# Reading a nanobody interface on 6-phosphogluconolactonase

The surface this nanobody covers combines an exposed strand, nonpolar side chains on nearby helices and several acidic loop residues. It belongs to 6-phosphogluconolactonase from Spirochaetota. None of these binders has been made or assayed, so every structure and outcome is computed.

Target sequence: MGVVVRAILAQDPATQDRMRFYLVDERLEGDKNKDTLLHEGLTRPIAIPELGKPLSKEPFDLVFLGIGEDGHFASLFPGTYTEDGTEEQVLLVEDSPKPPARRTTLSYRGFRTLATSKVFLLFLGEGKREALKRVLSGEDPKTLPVSFFVTESFDSTIITDLKE

Starting nanobody: QVQLQESGGGLVQAGGSLRLSCAASGTDHFIYNSGWYRQAPGKEREFVAAIDYRDTTSYADSVKGRFTISRDNAKNTVYLQMNSLKPEDTAVYYCAVFLNIGPGIVLKVYWGQGTQVTVSS

Structure prediction before any mutation:
Amino acid sequence: MGVVVRAILAQDPATQDRMRFYLVDERLEGDKNKDTLLHEGLTRPIAIPELGKPLSKEPFDLVFLGIGEDGHFASLFPGTYTEDGTEEQVLLVEDSPKPPARRTTLSYRGFRTLATSKVFLLFLGEGKREALKRVLSGEDPKTLPVSFFVTESFDSTIITDLKE
Amino acid sequence: QVQLQESGGGLVQAGGSLRLSCAASGTDHFIYNSGWYRQAPGKEREFVAAIDYRDTTSYADSVKGRFTISRDNAKNTVYLQMNSLKPEDTAVYYCAVFLNIGPGIVLKVYWGQGTQVTVSS
């Protein structure tokens, strides 16, 4: 995410004042994602997902997602995919496979509702090589969550620093 | 502007064959990866086959041994040869093309409009 923060900070202050920042997931304990962004230089207010209310009333203009080695994004891990539109927009995750275990996250329904413009899927670092191969090979979202975005419903762009 | 033109769909009896084509035009960008997806009424879109710029292929289990994906670089076209067709192969088939649009690897996915394949019993 440092690359995205640096791009934001390169904009003039008036442009930055018109931006509204949202985290699509946050940890309830331990190292906060908000503090990581602050350390990278993003000092402006950031909304976080909170149970019982929508993260945003308006769709996002730009969505940037770091993709895990298992293909997860936000706190939506393998085995969590649902086609069901009845889930809440914000979920509590209590048993995350990666520490810390407890997080709030935008759900798949939340992404369908809010990620209606440009989505950027970041596969950065050598550890992401296998996940990149799997998404390009059409692996199902049930086993590779990032594949959720490979449909006509999303305007998706894959960005990676890996080379062949 | 990028345009994907799909062709080759239609009505065929079970056991028959069809060949789908997807021609990309309106771009000088490099085709990094391409593939076919399909969607039957009332179902989510599912993966069928993919081929990358090195001719590495992958297939859904349901079509292995019956379908063959290929490409022609000179024509910017990807093909799906469908043999031994079954009624459960009935769907709208969509071409997907991943173009490298940036310095480095920046892959933007483009979708065709779909072509209907109907397999009668």

Numbering runs sequentially along each chain rather than following an antibody scheme. At the start, the nanobody's CDR3 loop lies along the target strand from Ser156 to Thr160, while CDR1 and CDR2 reach toward target Leu136 and Glu164. Every substitution is in the nanobody, and each design is compared with the best so far, the working design.

## Design 1

Would Tyr32Phe, Ser58Arg and Val109Asn together mature affinity? No, predicted affinity erodes sharply. In CDR1, Phe32 still rests on target Leu136 but lacks the hydroxyl that bonded to Glu164. In CDR3, polar Asn109 only grazes target Ser156, which valine packed against. Arg58 in CDR2 gains a hydrogen bond to the target's Ser137 backbone, apparently too little compensation.

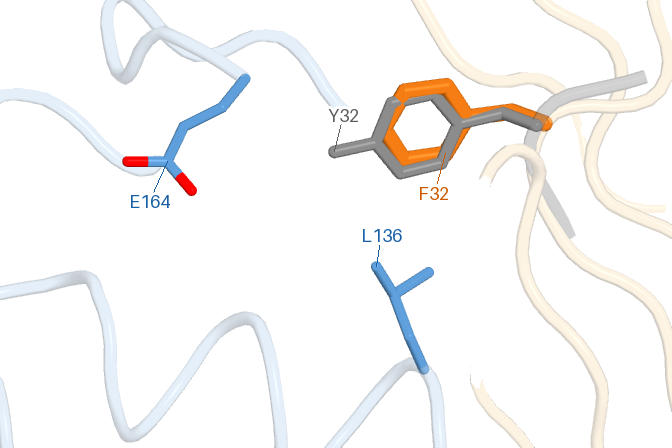
Tyr32Phe beside target Leu136 and Glu164, with the old side chain gray, the new one orange and target residues blue. Throughout, dashed lines are the polar contacts of just the one model drawn; the description keeps to bonds found in a majority of the models.

## Design 2

If only improved binders merit making, does Asn33Gln with Leu107Phe qualify? It doesn't; predicted binding drops steeply. Asn33 in CDR1 and Leu107 in CDR3 both sit against target Leu136, and Leu107 also meets Ile158. Enlarging both may crowd this patch, but no reliable bound structure emerges to check.

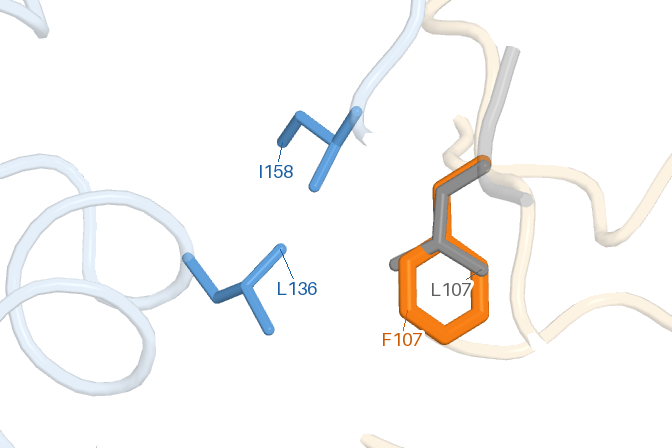
Leu107Phe with target Leu136 and Ile158.

## Design 3

Is Asn33Leu with Phe98Leu affinity-enhancing, reducing or neutral? Strongly affinity-reducing, by prediction. Phe98 in CDR3 covers target Leu136 and Ile158, next to Asn33's contact with Leu136. A smaller leucine might leave that surface underfilled, although the model cannot place this variant with confidence.

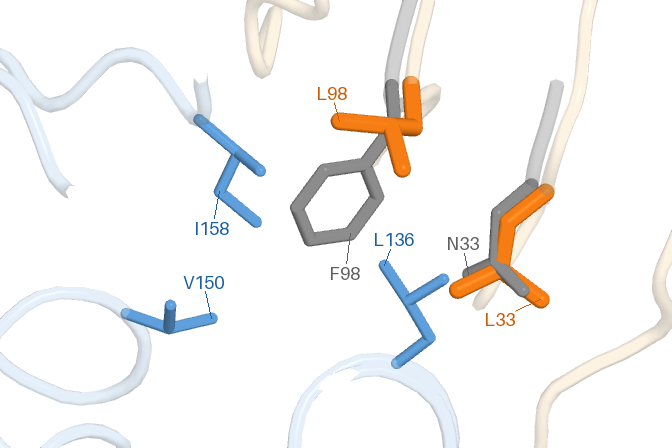
Phe98Leu and Asn33Leu near target Leu136, Val150 and Ile158.

## Design 4

Would Ile105Met with Leu107Phe count as affinity maturation? No, modelled affinity falls a long way. Both CDR3 residues keep their backbone hydrogen bonds, to target Thr160 and Ile158 respectively, and Met105 also reaches Glu164. Elsewhere, framework Arg45 loses its salt bridge to target Glu152, and packing on Ser137 and Ser156 lapses. The altered side chains may shift the whole nanobody.

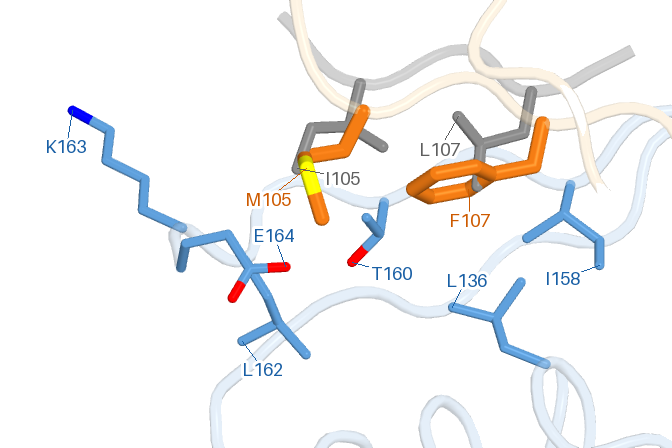
Ile105Met and Leu107Phe near target Leu136, Ile158, Thr160 and Glu164.

## Design 5

On a budget reserved for gains, do Ala50Leu, Ile105Glu and Leu107Arg qualify? They don't; binding is expected to be far weaker, and the docking is uncertain. Ala50 in CDR2 only brushes target Leu136. The other substitutions put charges where aliphatic side chains covered target Thr160, Leu136 and Ile158, plausibly a costly place to shed water.

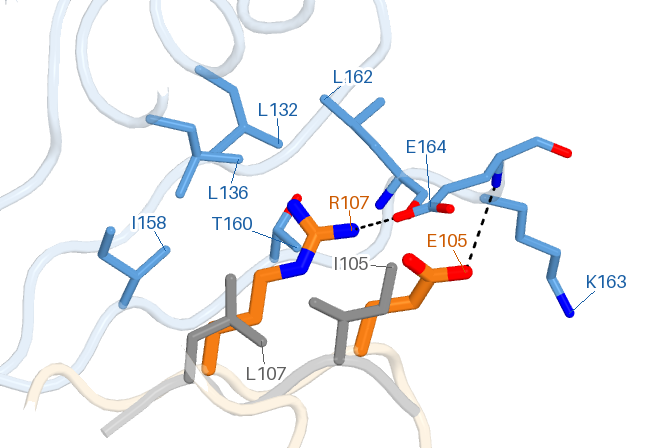
Ile105Glu and Leu107Arg near target Leu136, Ile158 and Thr160.

## Design 6

How would you categorise Phe98Tyr with Ile105Val? As affinity-reducing in the prediction. Tyr98 keeps target Leu136 but loses Ile158, perhaps because its hydroxyl suits that nonpolar spot poorly. Val105 retains isoleucine's hold on target Thr160, while Val109 slips off target Ser156.

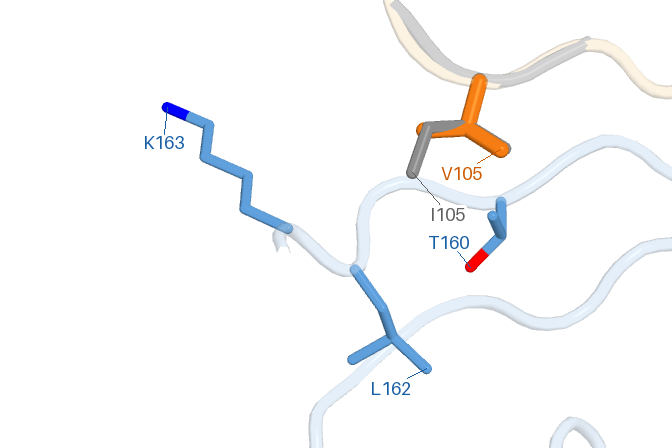
Ile105Val beside target Thr160, Leu162 and Lys163.

## Design 7

Do Asn33Tyr, Tyr53Asn and Ser58Ile mature affinity? No, computed affinity declines greatly. Tyr33 stays on target Leu136 and adds a hydrogen bond to Ser137, but neighbouring Tyr32 loses Leu136. In CDR2, the shorter Asn53 scarcely reaches target Glu164, where tyrosine packed, and Ile58 remains marginal. Lost packing may outweigh the new bond.

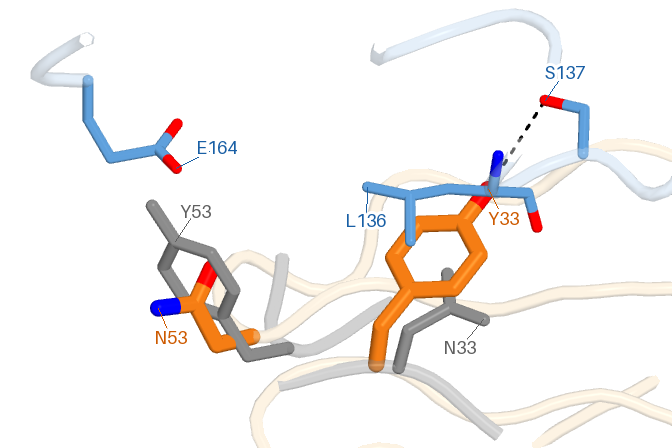
Asn33Tyr and Tyr53Asn with target Leu136, Ser137 and Glu164.

## Design 8

With funds only for better binders, does Asn33Leu with Phe98Trp qualify? It does; predicted binding goes up, and this becomes the working design. Leu33 offers target Leu136 a nonpolar partner, while Trp98 spans Leu136 and Ile158 and now reaches Val150. Some packing by binder Tyr32, Leu107 and Val109 is lost.

Design 3 differs only in having leucine at 98, so tryptophan is clearly preferred to leucine here, probably because it fills more space. Leu33's own contribution remains unresolved.

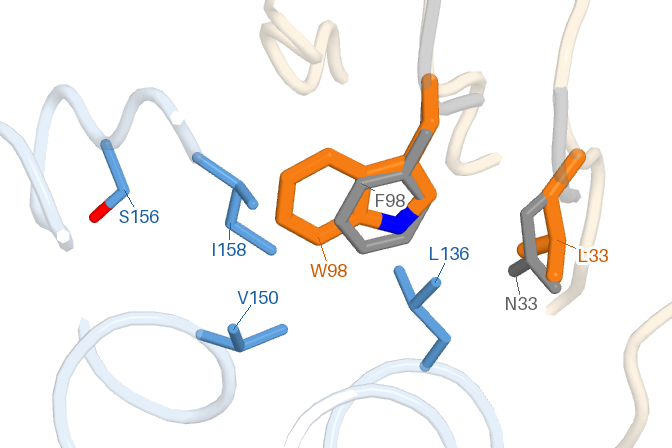
Phe98Trp and Asn33Leu with target Leu136, Val150 and Ile158.

## Design 9

Where do Leu33Val, Tyr53Gly and Leu107Asp fall: enhancing, reducing or neutral? They are predicted to reduce affinity severely, with no dependable binding arrangement. Leu33 and Leu107 both covered target Leu136, whereas Tyr53 only skimmed Glu164. Shortening one leucine and replacing the other with a charge probably spoils that hydrophobic cover.

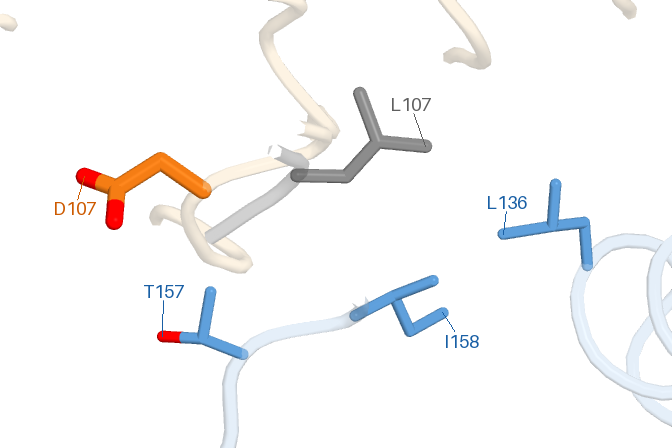
Leu107Asp near target Leu136, Thr157 and Ile158.

## Design 10

Would Ile105Leu, Val106Ile and Val109Ile be considered affinity-maturing? Yes, predicted affinity matures, and all three join the working design. Leu105 preserves the packing and backbone bond at target Thr160, and Ile106 touches the strand as lightly as valine did. Ile109 now packs on target Ser156 and bonds to it backbone to backbone. This longer strand pairing could explain the gain, though no substitution is tested alone.

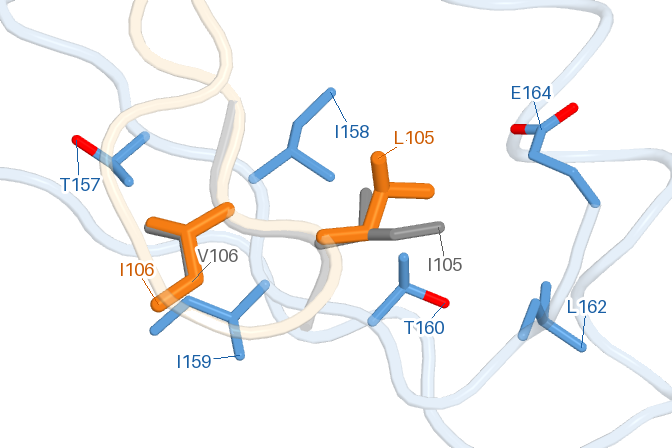
Ile105Leu and Val106Ile along target Thr157, Ile158, Ile159 and Thr160.

## Design 11

Does Tyr53Gln with Leu107Ala earn a place among variants that improve binding? It doesn't; expected binding plunges, and the complex cannot be modelled confidently. Tyr53 hydrogen-bonds to target Glu164 in the working design. Alanine at 107 could still pair with the target's Ile158 backbone, but is probably too short to cover Leu136.

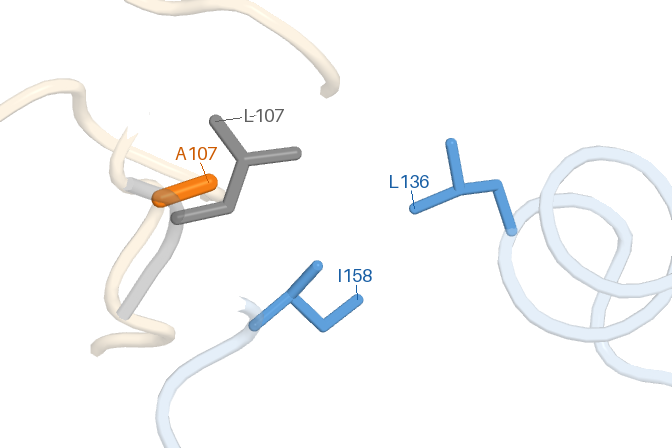
Leu107Ala with target Leu136 and Ile158.

## Design 12

How do Arg54Tyr, Leu105Gln and Leu107Tyr classify? As heavily affinity-reducing in the model. Neutral Tyr54 in CDR2 cannot retain arginine's salt bridge to target Glu164. Gln105 keeps Thr160, but Tyr107 trades packing on Leu136 for Ile158. Both keep their backbone bonds, which suggests that strand pairing alone is insufficient.

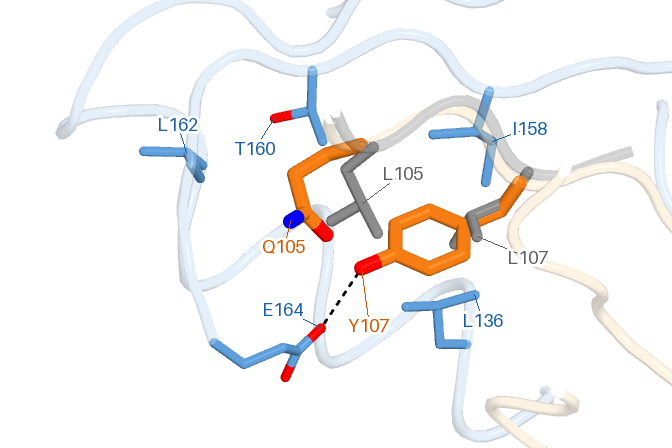
Leu105Gln and Leu107Tyr near target Leu136, Ile158 and Thr160.

## Design 13

Is the combination of Ala50Val, Tyr53His and Leu105Tyr affinity-maturing? No, it erodes predicted affinity. Val50 gains packing on target Ser137, His53 preserves the hydrogen bond to Glu164, and Tyr105 holds Thr160 while reaching Lys163. These contacts do not explain the decline.

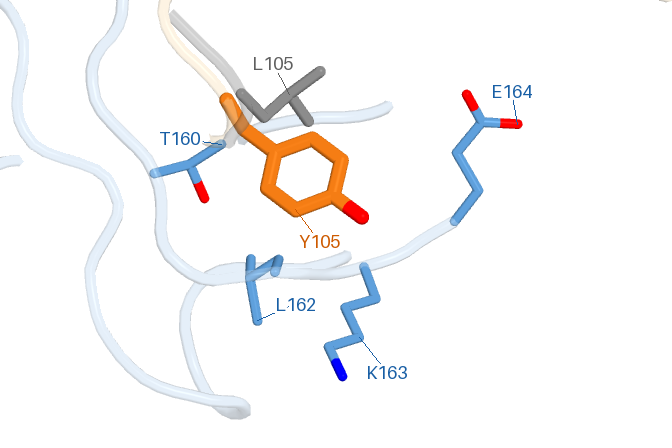
Leu105Tyr beside target Thr160, Lys163 and Glu164.

## Design 14

If only gains get funded, do Arg54Gly, Leu105Val and Leu107Pro qualify? They don't; predicted binding is much poorer, with no trustworthy placement. Gly54 removes the charge facing target Glu164, and Val105 shortens the side chain on Thr160. Proline lacks a backbone NH, so at 107 it probably disrupts pairing with target Ile158.

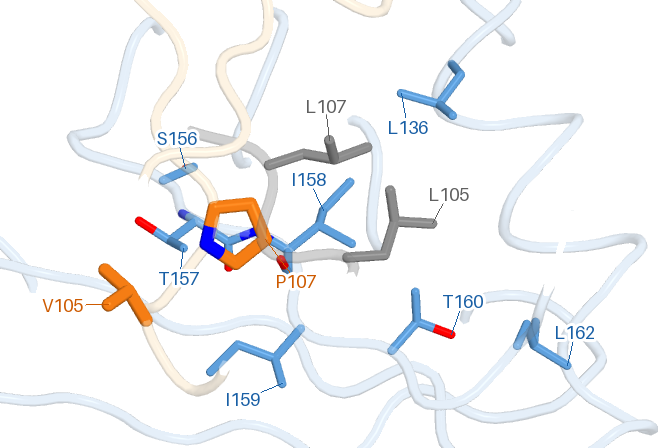
Leu107Pro and Leu105Val laid onto the earlier design's pose, near target Leu136, Ile158 and Thr160.

## Design 15

Is Leu33Met with Lys108Asp enhancing, reducing or neutral for affinity? Steeply reducing, as computed. Met33 stays on target Leu136. Lys108 in CDR3 formed a salt bridge with target Asp155 while lying near Lys118. Asp108 reverses this, bridging to Lys118, facing the like charge of Asp155 and bonding to Thr157. Next door, Ile109 loses both its packing and its backbone bond with target Ser156, so the reversal may pull the strand pairing apart.

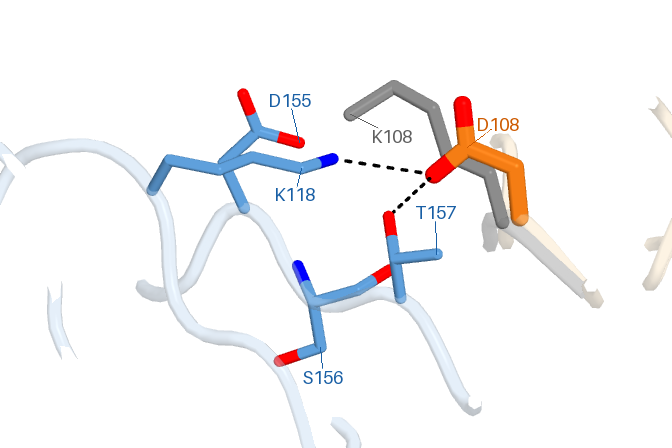
Lys108Asp among target Lys118, Asp155, Ser156 and Thr157.

## Design 16

Would Tyr32Met with Ile109Glu mature affinity? No, modelled affinity suffers badly, and the binding mode is unresolved. Methionine cannot reproduce tyrosine's hydrogen bond to target Glu164. Glu109 replaces the nonpolar side chain on target Ser156 with a charge near Val150 and Asp155, probably an unwelcoming neighbourhood.

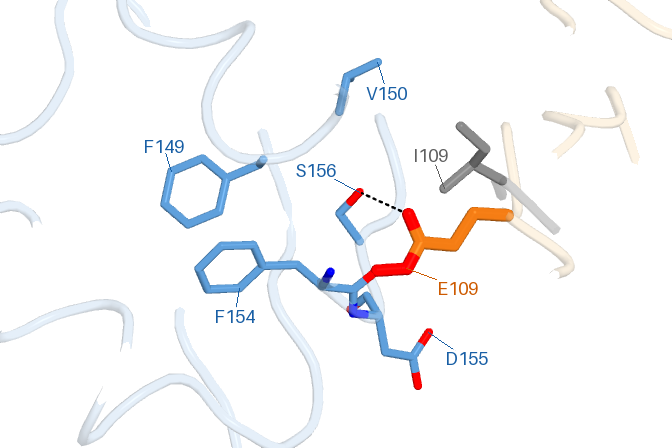
Ile109Glu near target Val150, Asp155 and Ser156.

## Design 17

With a budget limited to improvements, do Asp55Gly, Trp98Phe and Leu105Met qualify? They don't; predicted binding is essentially flat, so the working design stays. Position 55 in CDR2 has no lasting target contact either way, and Met105 keeps Thr160. Phe98 holds target Leu136 and Ile158 but gives up Val150, and Leu107 leaves Leu136. New contacts, including framework Arg45 bonding to the target's Val150 backbone, may compensate.

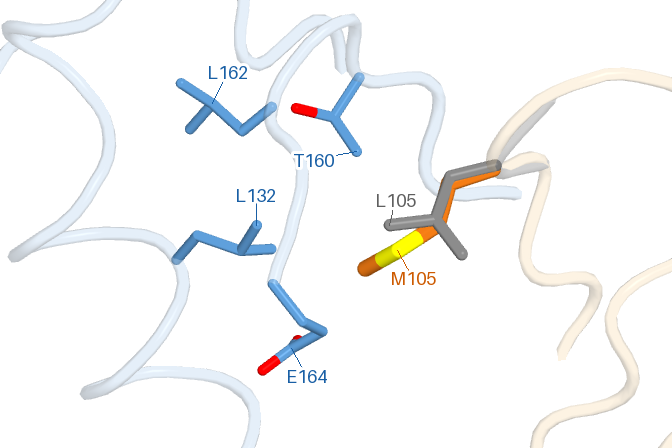
Leu105Met near target Thr160, Leu162 and Glu164.

## Design 18

Which category fits Arg54Ile with Leu107Met? Affinity-reducing, by a wide predicted margin. Met107 keeps target Leu136 and the Ile158 backbone bond, and adds packing on Ile158. Ile54 loses the salt bridge to target Glu164, a plausible cause despite new framework contacts with target Thr151 and Glu152. Methionine's share cannot be separated out.

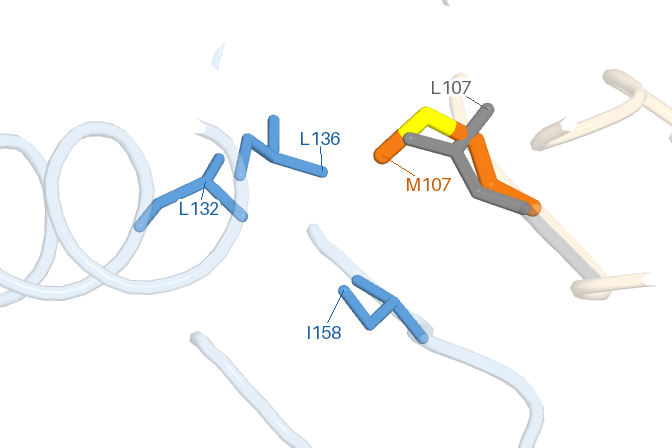
Leu107Met beside target Leu132, Leu136 and Ile158.

## The resulting nanobody

Design 10 is the best overall, carrying Asn33Leu, Phe98Trp, Ile105Leu, Val106Ile and Val109Ile. It is predicted to bind far better than the start, with a confidently modelled interface.

Final sequence: QVQLQESGGGLVQAGGSLRLSCAASGTDHFIYLSGWYRQAPGKEREFVAAIDYRDTTSYADSVKGRFTISRDNAKNTVYLQMNSLKPEDTAVYYCAVWLNIGPGLILKIYWGQGTQVTVSS

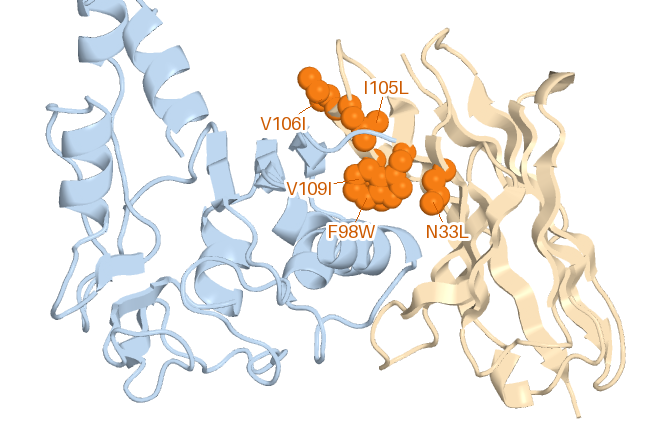
The final complex, with the target pale blue, the binder pale orange and side chains that differ from the start as orange spheres.

## What this target wants

The predictions favor a CDR3 that pairs with the target's exposed strand, with binder positions 105, 107 and 109 bonding to the backbone of Thr160, Ile158 and Ser156. Aliphatic side chains suit these positions: leucine or perhaps methionine at 105, leucine at 107 and isoleucine at 109. Every design replacing Leu107 fares far worse, though each carries other substitutions too.

The target's Leu136, Val150 and Ile158 appear to want nonpolar cover, supplied by leucine at binder position 33 and an aromatic ring at 98. Tryptophan reaches furthest, while phenylalanine can be accommodated.

Around that core, the predictions favor keeping binder Tyr32, Tyr53 and Arg54 for hydrogen bonds and a salt bridge to target Glu164, and Lys108 opposite target Asp155. They argue against charges at 105, 107 or 109, proline in the paired strand, leucine at 98, and giving up the positive charge at 54 or 108.